# Mutational analysis of a minibinder against a VapC family toxin

The binder covers a mostly helical surface of a bacterial VapC family toxin from a type II toxin-antitoxin system. This surface has a hydrophobic middle, with an arginine on one side and an acidic loop and helix on the other.

Target sequence: MKEYLLDTHTFLWSVSEPSKLSEKASEIIRDVSNVLYLSSASVWEIVIKHSLNRLEKTRHIEDIREFINDCIVQLQVTPLAITVADVLELSKLPYIHKDPFDRILVAQARVHDLTIITKDSSISRYKVRMVW

Starting 74-residue binder: SKEEKEEKELLERLSRLAKEIEKLRKEIEKVKDKKKRRKLLDKLYEVIFKYIITKQRLIGVRKIIEEEKEKEKQ

Predicted structure:
């Protein structure tokens, strides 16, 4: 059993466009022995961008709450709440880039000893495990 | 109405997709061959996506039906 943290795009691709996943990411996500976490930060990012009509992947979604709940249940992902300890870990991160959602994912991965499944090369600049 | 007919068709499709998901999950539990299990998992996720999108269409159709009923009360 290994534990992984999905980044926001990886989560959305696993649902709607699995062909955009690497073969390695796809193997990890589909292996039922692995634990897949979805951060509240990713849900927050999706909800905000969907409300602003800035997320192409969800523009056809009528009820974003039902969509996210269905994805969580059907893909058997484990929601990961953001704690004060998670947020305080941000103080240890260098200011490499500005995306606050990515930064909190890195922080949570460090606090919870998780490997992030992500294509985003900017995350590799942090001291965190990642896979793609 | 046209929307009420579409609602019934979507509900029937959701029922069929839910049964297919359940069947695939049970079949995946029994298969030990890695290649066969991978193919079943690929199919399972395809059916899951169809289920989720079909449910979203049902939500949309039901909103239209509810809006029409509210207009009739006015």
């Amino acid at each position: 059993m290994k534990e992984y943290l999905l980044d926001t795009h990886t989560f959305l691709w696993s649902v709607s466009e699995p062909s955009k996943l690497s073969e390695k990411a796809s193997e990890i996500i589909r292996d039922v022995s692995n634990v897949l976490y979805l951060s509240s930060a990713s849900v927050w990012e999706i909800v905000i961008k969907h409300s602003l009509n800035r997320l192409e992947k969800t523009r056809h979604i009528e009820d974003i709450r039902e969509f996210i709940n269905d994805c969580i249940v059907q893909l058997q992902v484990t929601p990961l709440a953001i704690t004060v300890a998670d947020v305080l870990e941000l103080s240890k991160l260098p200011y490499i880039h500005k995306d606050p959602f990515d930064r909190i994912l890195v922080a949570q991965a460090r606090v919870h000893d998780l490997t992030i499944i992500t294509k985003d090369s900017s995350i590799s600049r942090y001291k965190v495990r990642m896979v793609w | 109405s046209k929307e009420e007919k579409e609602e019934k068709e979507l509900l029937e499709r959701l029922s069929r997709l839910a049964k297919e998901i359940e069947k695939l999950r049970k079949e995946i539990e029994k298969v030990k061959d890695k290649k066969k299990r991978r193919k079943l998992l690929d199919k399972l996720y395809e059916v899951i996506f169809k289920y989720i999108i079909t449910k979203q269409r049902l939500i949309g159709v039901r909103k239209i039906i509810e809006e029409e009923k509210e207009k009739e009360k006015q």

All structures and outcomes here come from a structure prediction model rather than from measurement, and real binding may differ.

The binder's second helix supplies most of the contacts. Each candidate mutates the baseline, meaning the best design so far, and is compared with it. Mutations carry forward only when a candidate becomes the baseline.

## Target Arg30 and the hydrophobic middle

The candidate p.Arg38Gln + p.Asp42His ranks worse than the starting design. Binder Asp42 forms a salt bridge with target Arg30, which histidine only grazes. At position 38, arginine has no steady contact and glutamine just reaches target Glu27. The lost salt bridge is the likely cause, although the two mutations are not separated.

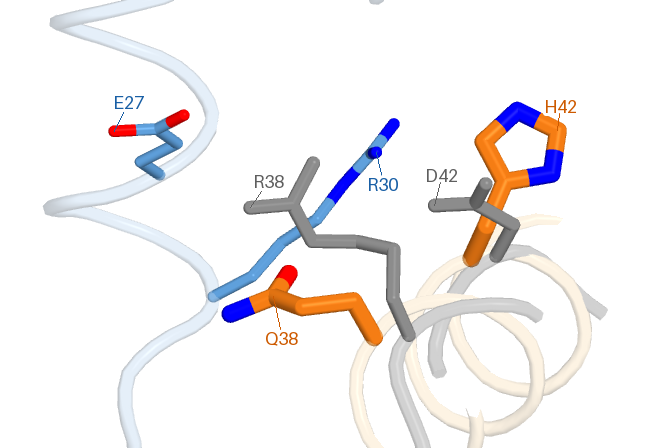
Binder p.Arg38Gln + p.Asp42His near target Glu27 and Arg30, with old side chains gray, new ones orange and target residues blue. Here and below, any dashes link polar atoms that lie close in one sampled model; the description keeps to bonds found in a majority of the models.

With p.Leu41His + p.Phe49Trp, predicted binding is stronger, and the pair enters the baseline. Binder His41 lies against target Arg30 as leucine does, and adds a hydrogen bond to its backbone. The larger ring of binder Trp49 keeps the contacts with target Val15 and Ser16 and extends to Phe67. Either gain could explain the result. Binder Arg38 now also sits near target Arg30, bringing two positive charges together.

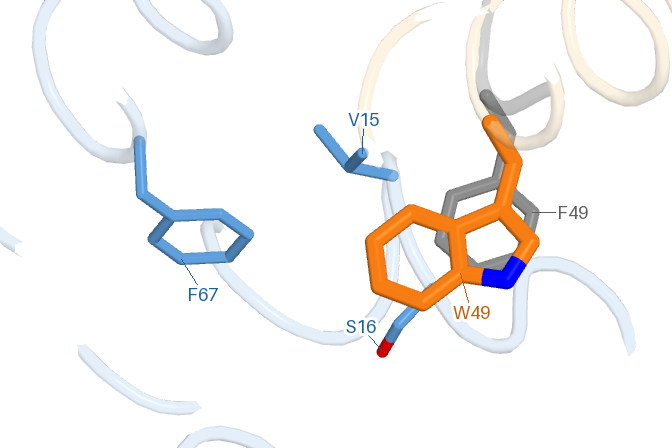
Binder p.Phe49Trp with target Val15, Ser16 and Phe67.

Next, p.Arg38Asp outperforms the baseline in silico and is carried forward. Binder Arg38 pairs with target Glu23 but also presses against Arg30, whereas aspartate forms a salt bridge with Arg30. Turning repulsion into attraction appears to outweigh losing both the Glu23 pairing and the hydrogen bond from binder His41.

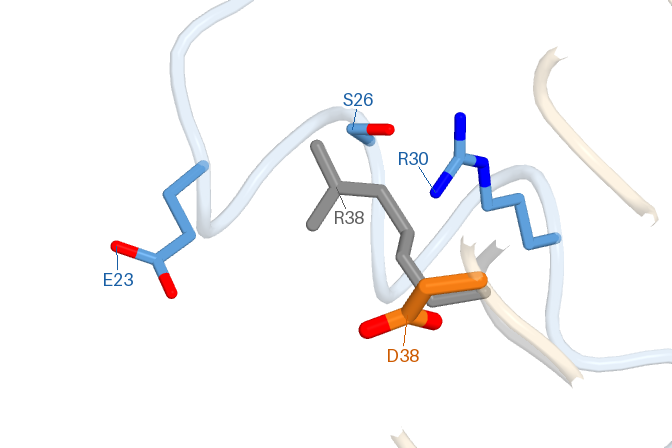
Binder p.Arg38Asp among target Glu23, Ser26 and Arg30.

## The acidic patch and neighboring Phe67

The mutation p.Lys55Met scores below the baseline. Binder Lys55 forms salt bridges with target Glu66 and Asp70 and rests against the latter. Methionine is similarly long but uncharged, and only brushes these residues, suggesting that the site favors a positive charge.

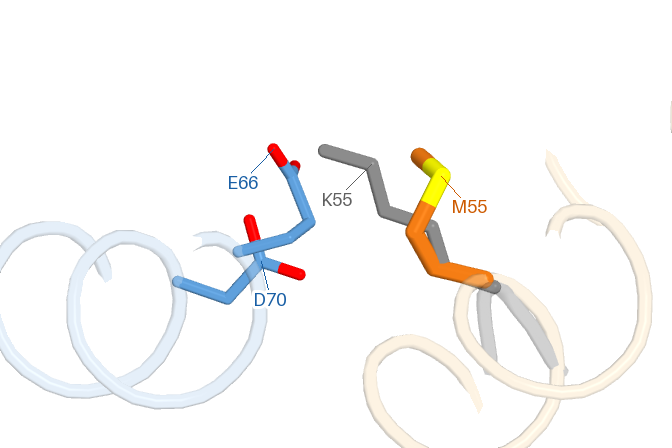
Binder p.Lys55Met facing target Glu66 and Asp70.

The pair p.Lys36Arg + p.Lys63Arg ranks about level with the baseline. Neither side chain at binder position 36 engages the target steadily. Binder Arg63 retains the salt bridge to target Glu62, and the loss of lysine's hydrogen bond to that residue's backbone has no evident cost.

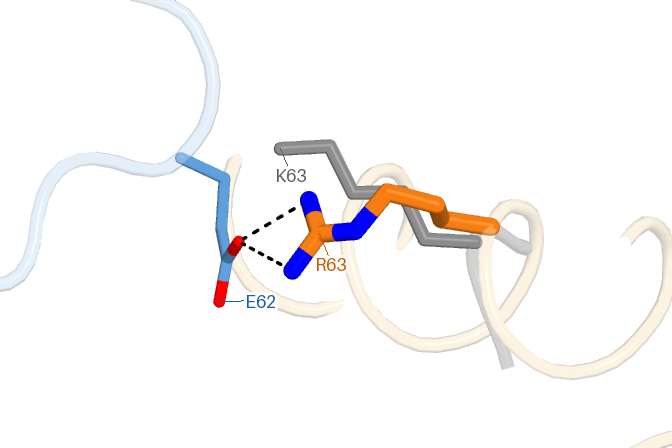
Binder p.Lys63Arg beside target Glu62.

Alone, p.Lys63Arg also leaves predicted binding about the same. Here arginine keeps both the salt bridge and the backbone hydrogen bond to target Glu62, so either basic residue seems to suit this loop.

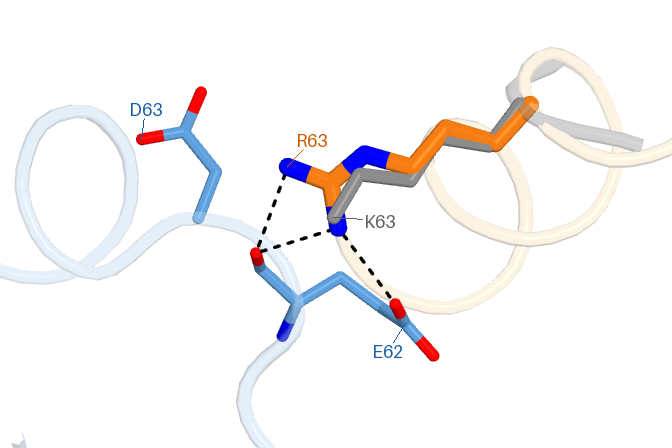
Binder p.Lys63Arg with target Glu62 and Asp63.

For p.Ile52Ala + p.Lys63Arg, predicted binding is far weaker. In the baseline, binder Ile52 nestles against target Phe67, Asp70 and Cys71. The model cannot place the mutant reliably on the target, so its contacts are unknown. Because p.Lys63Arg alone is neutral, the likely cause is the small alanine, which would leave a gap in the central hydrophobic packing.

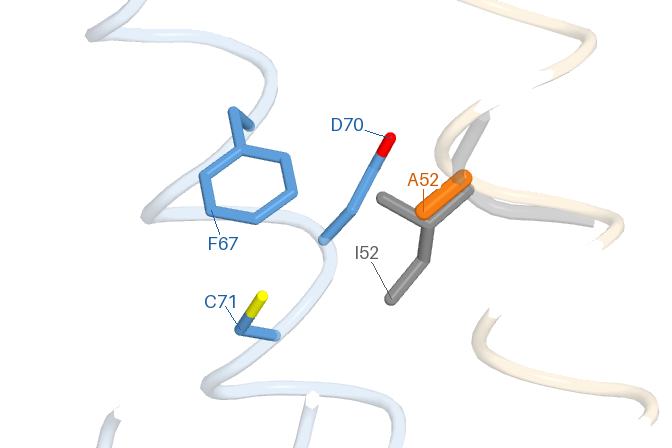
Binder p.Ile52Ala with target Phe67, Asp70 and Cys71.

The candidate p.Gln56Asp + p.Ile59Met ranks far worse. Like glutamine, binder Asp56 contacts target Ile61 and hydrogen-bonds to the backbone of Glu62 and Asp63, but it also sets a negative charge against Glu62. Binder Ile59 fits against target Glu62, Asp63 and Glu66, while methionine merely skims Asp63. Binder Lys63 also loses its bonds to Glu62. Charge repulsion and poorer packing may both contribute.

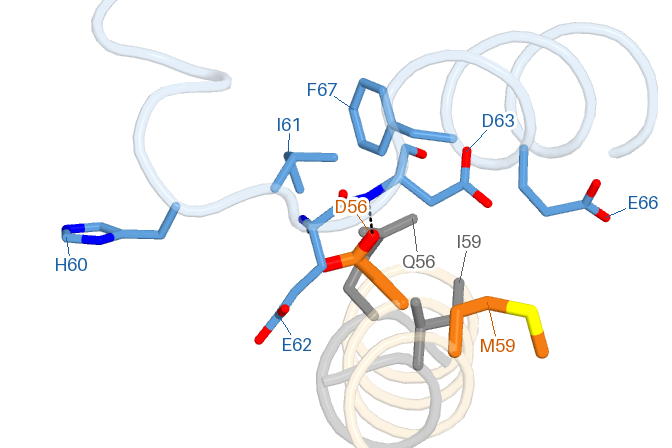
Binder p.Gln56Asp + p.Ile59Met along target Ile61, Glu62, Asp63 and Glu66.

Combining p.Lys55Arg + p.Lys63Arg makes little difference to the ranking. Binder Arg55 preserves the salt bridges to target Glu66 and Asp70. Binder Arg63 holds on to target Glu62 and adds a salt bridge to Asp63, with no apparent benefit.

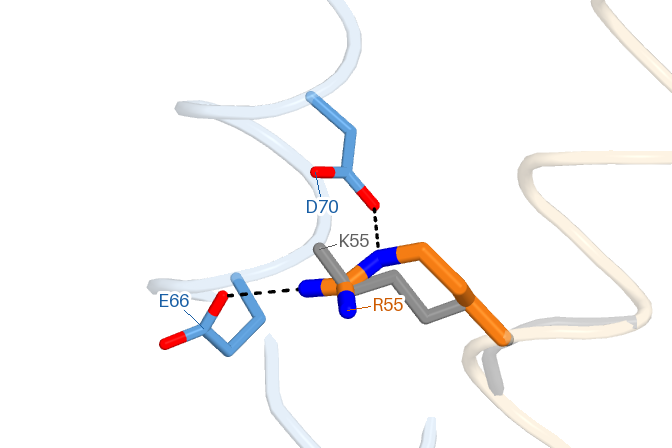
Binder p.Lys55Arg near target Glu66 and Asp70.

## Target Arg30 and the Val15 patch

The pair p.Asp38Arg + p.Trp49Tyr underperforms in silico. Restoring binder Arg38 trades the salt bridge with target Arg30 for one with Glu23. Binder Tyr49 still covers target Val15 and Ser16 but, like the original phenylalanine, falls short of Phe67. Each mutation removes a contact gained earlier, and their shares of the loss are unresolved.

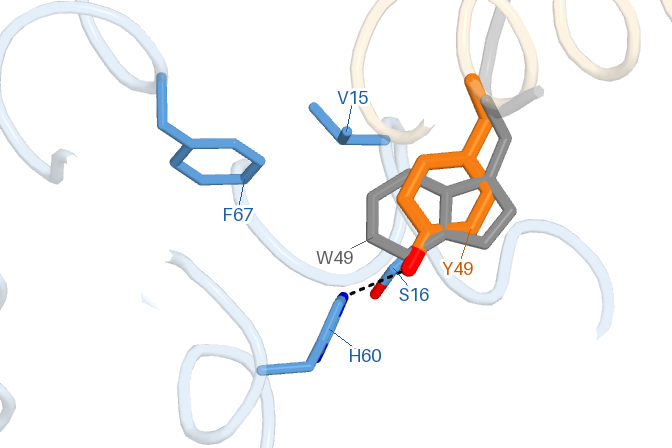
Binder p.Trp49Tyr with target Val15, Ser16, His60 and Phe67.

Predicted binding is weaker with p.Asp38Gln. The salt bridge to target Arg30 gives way to glancing contacts with Ser26 and Arg30. Since neutral glutamine does not match aspartate, the negative charge itself probably helps, beyond simply removing arginine's repulsion.

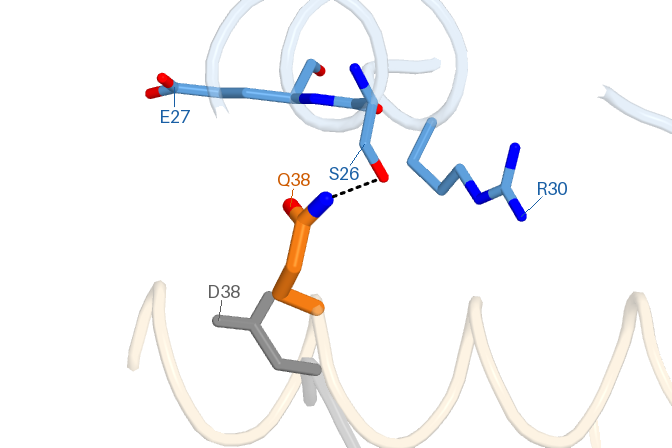
Binder p.Asp38Gln near target Ser26, Glu27 and Arg30.

## The acidic patch and Ile61

On its own, p.Lys55Arg scores on a par with the baseline. Arginine reproduces lysine's salt bridges to target Glu66 and Asp70 and its packing against Asp70. Together with the methionine result, this points to charge mattering more than exact shape.

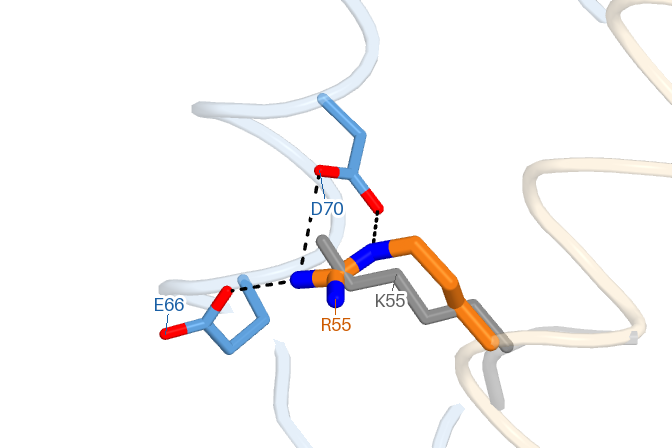
Binder p.Lys55Arg facing target Glu66 and Asp70.

The ranking hardly moves with p.Ile53Met. Methionine makes fuller contact with target Ile61 than isoleucine does, but the added packing brings no clear advantage.

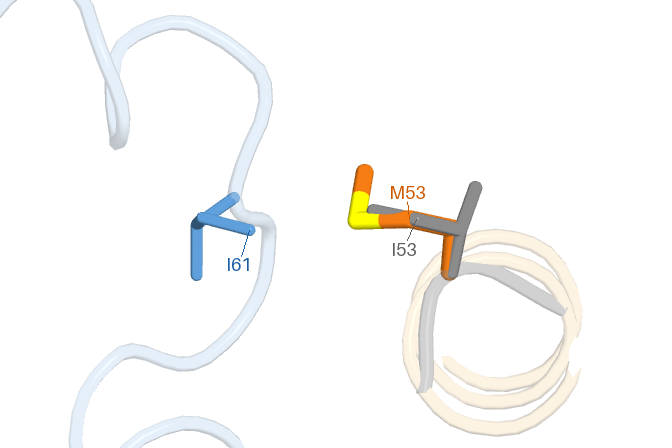
Binder p.Ile53Met beside target Ile61.

## The binder's first helix and the Arg30 flank

The candidate p.Lys2Pro ranks about the same as the baseline. This position lies at the start of the binder's first helix, where neither residue makes lasting contact with the target.

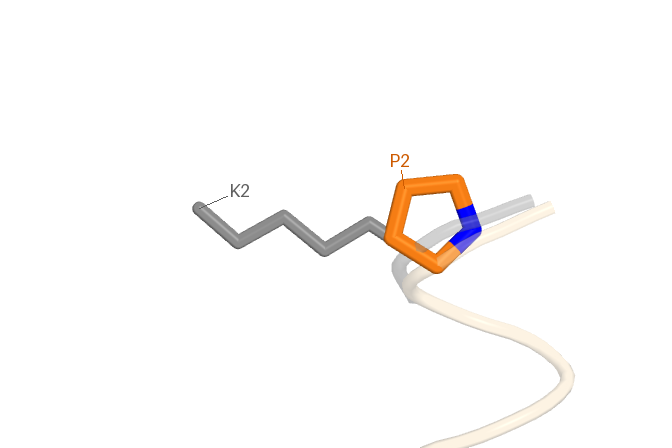
Binder p.Lys2Pro, with no target residue close enough to draw.

With p.Lys34Glu + p.Tyr45His, the design scores below the baseline. Reversing the charge at binder position 34 removes a salt bridge to target Glu27 and leaves no steady contact. Binder Tyr45 lies against target Arg30 and Leu75, whereas the smaller histidine contacts Pro18 instead. Either loss could account for the decline.

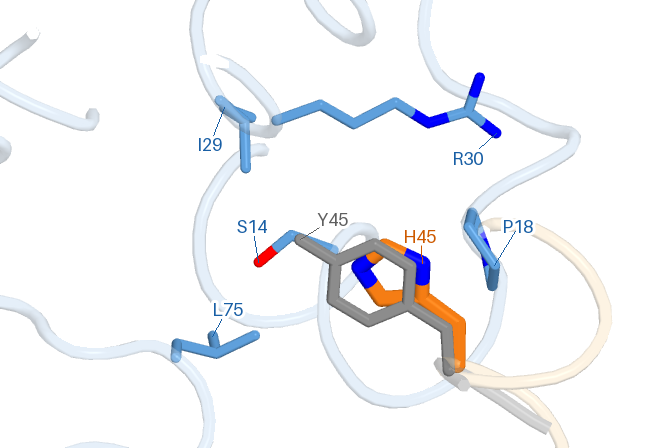
Binder p.Tyr45His among target Pro18, Arg30 and Leu75.

Predicted binding is essentially unchanged by p.Ile21Leu. Both side chains at this first-helix position make only marginal contact with target Gln74, consistent with a conservative swap at the rim.

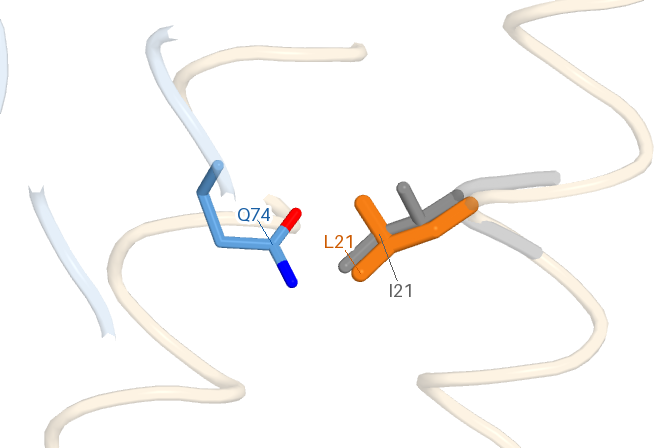
Binder p.Ile21Leu near target Gln74.

## The whole interface

The best design carries p.Arg38Asp + p.Leu41His + p.Phe49Trp. It ranks far better than the starting design, and its interface is predicted with confidence.

Final sequence: SKEEKEEKELLERLSRLAKEIEKLRKEIEKVKDKKKRDKLHDKLYEVIWKYIITKQRLIGVRKIIEEEKEKEKQ

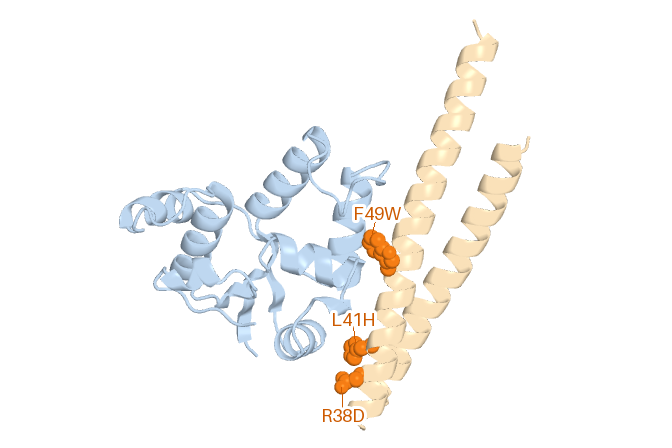
The final complex, with the target pale blue, the binder pale orange and side chains that differ from the start as orange spheres.

Around target Arg30, the predictions favor acidic binder residues at 38 and 42, with His41 and Tyr45 packed alongside and Lys34 paired with target Glu27. In the middle, they favor hydrophobic bulk: binder Ile52 and a large aromatic at 49, where tryptophan reaches target Phe67, although its benefit is seen only together with His41. Binder Arg25 and Ile48 contact target Gln74 but remain untested.

At the acidic patch, the predictions favor lysine or arginine at binder positions 55 and 63, with neutral Gln56 and branched Ile59 against the loop. They argue against a basic or neutral residue at 38, loss of the positive charge at 55, a small side chain at 52, and aspartate at 56 combined with methionine at 59.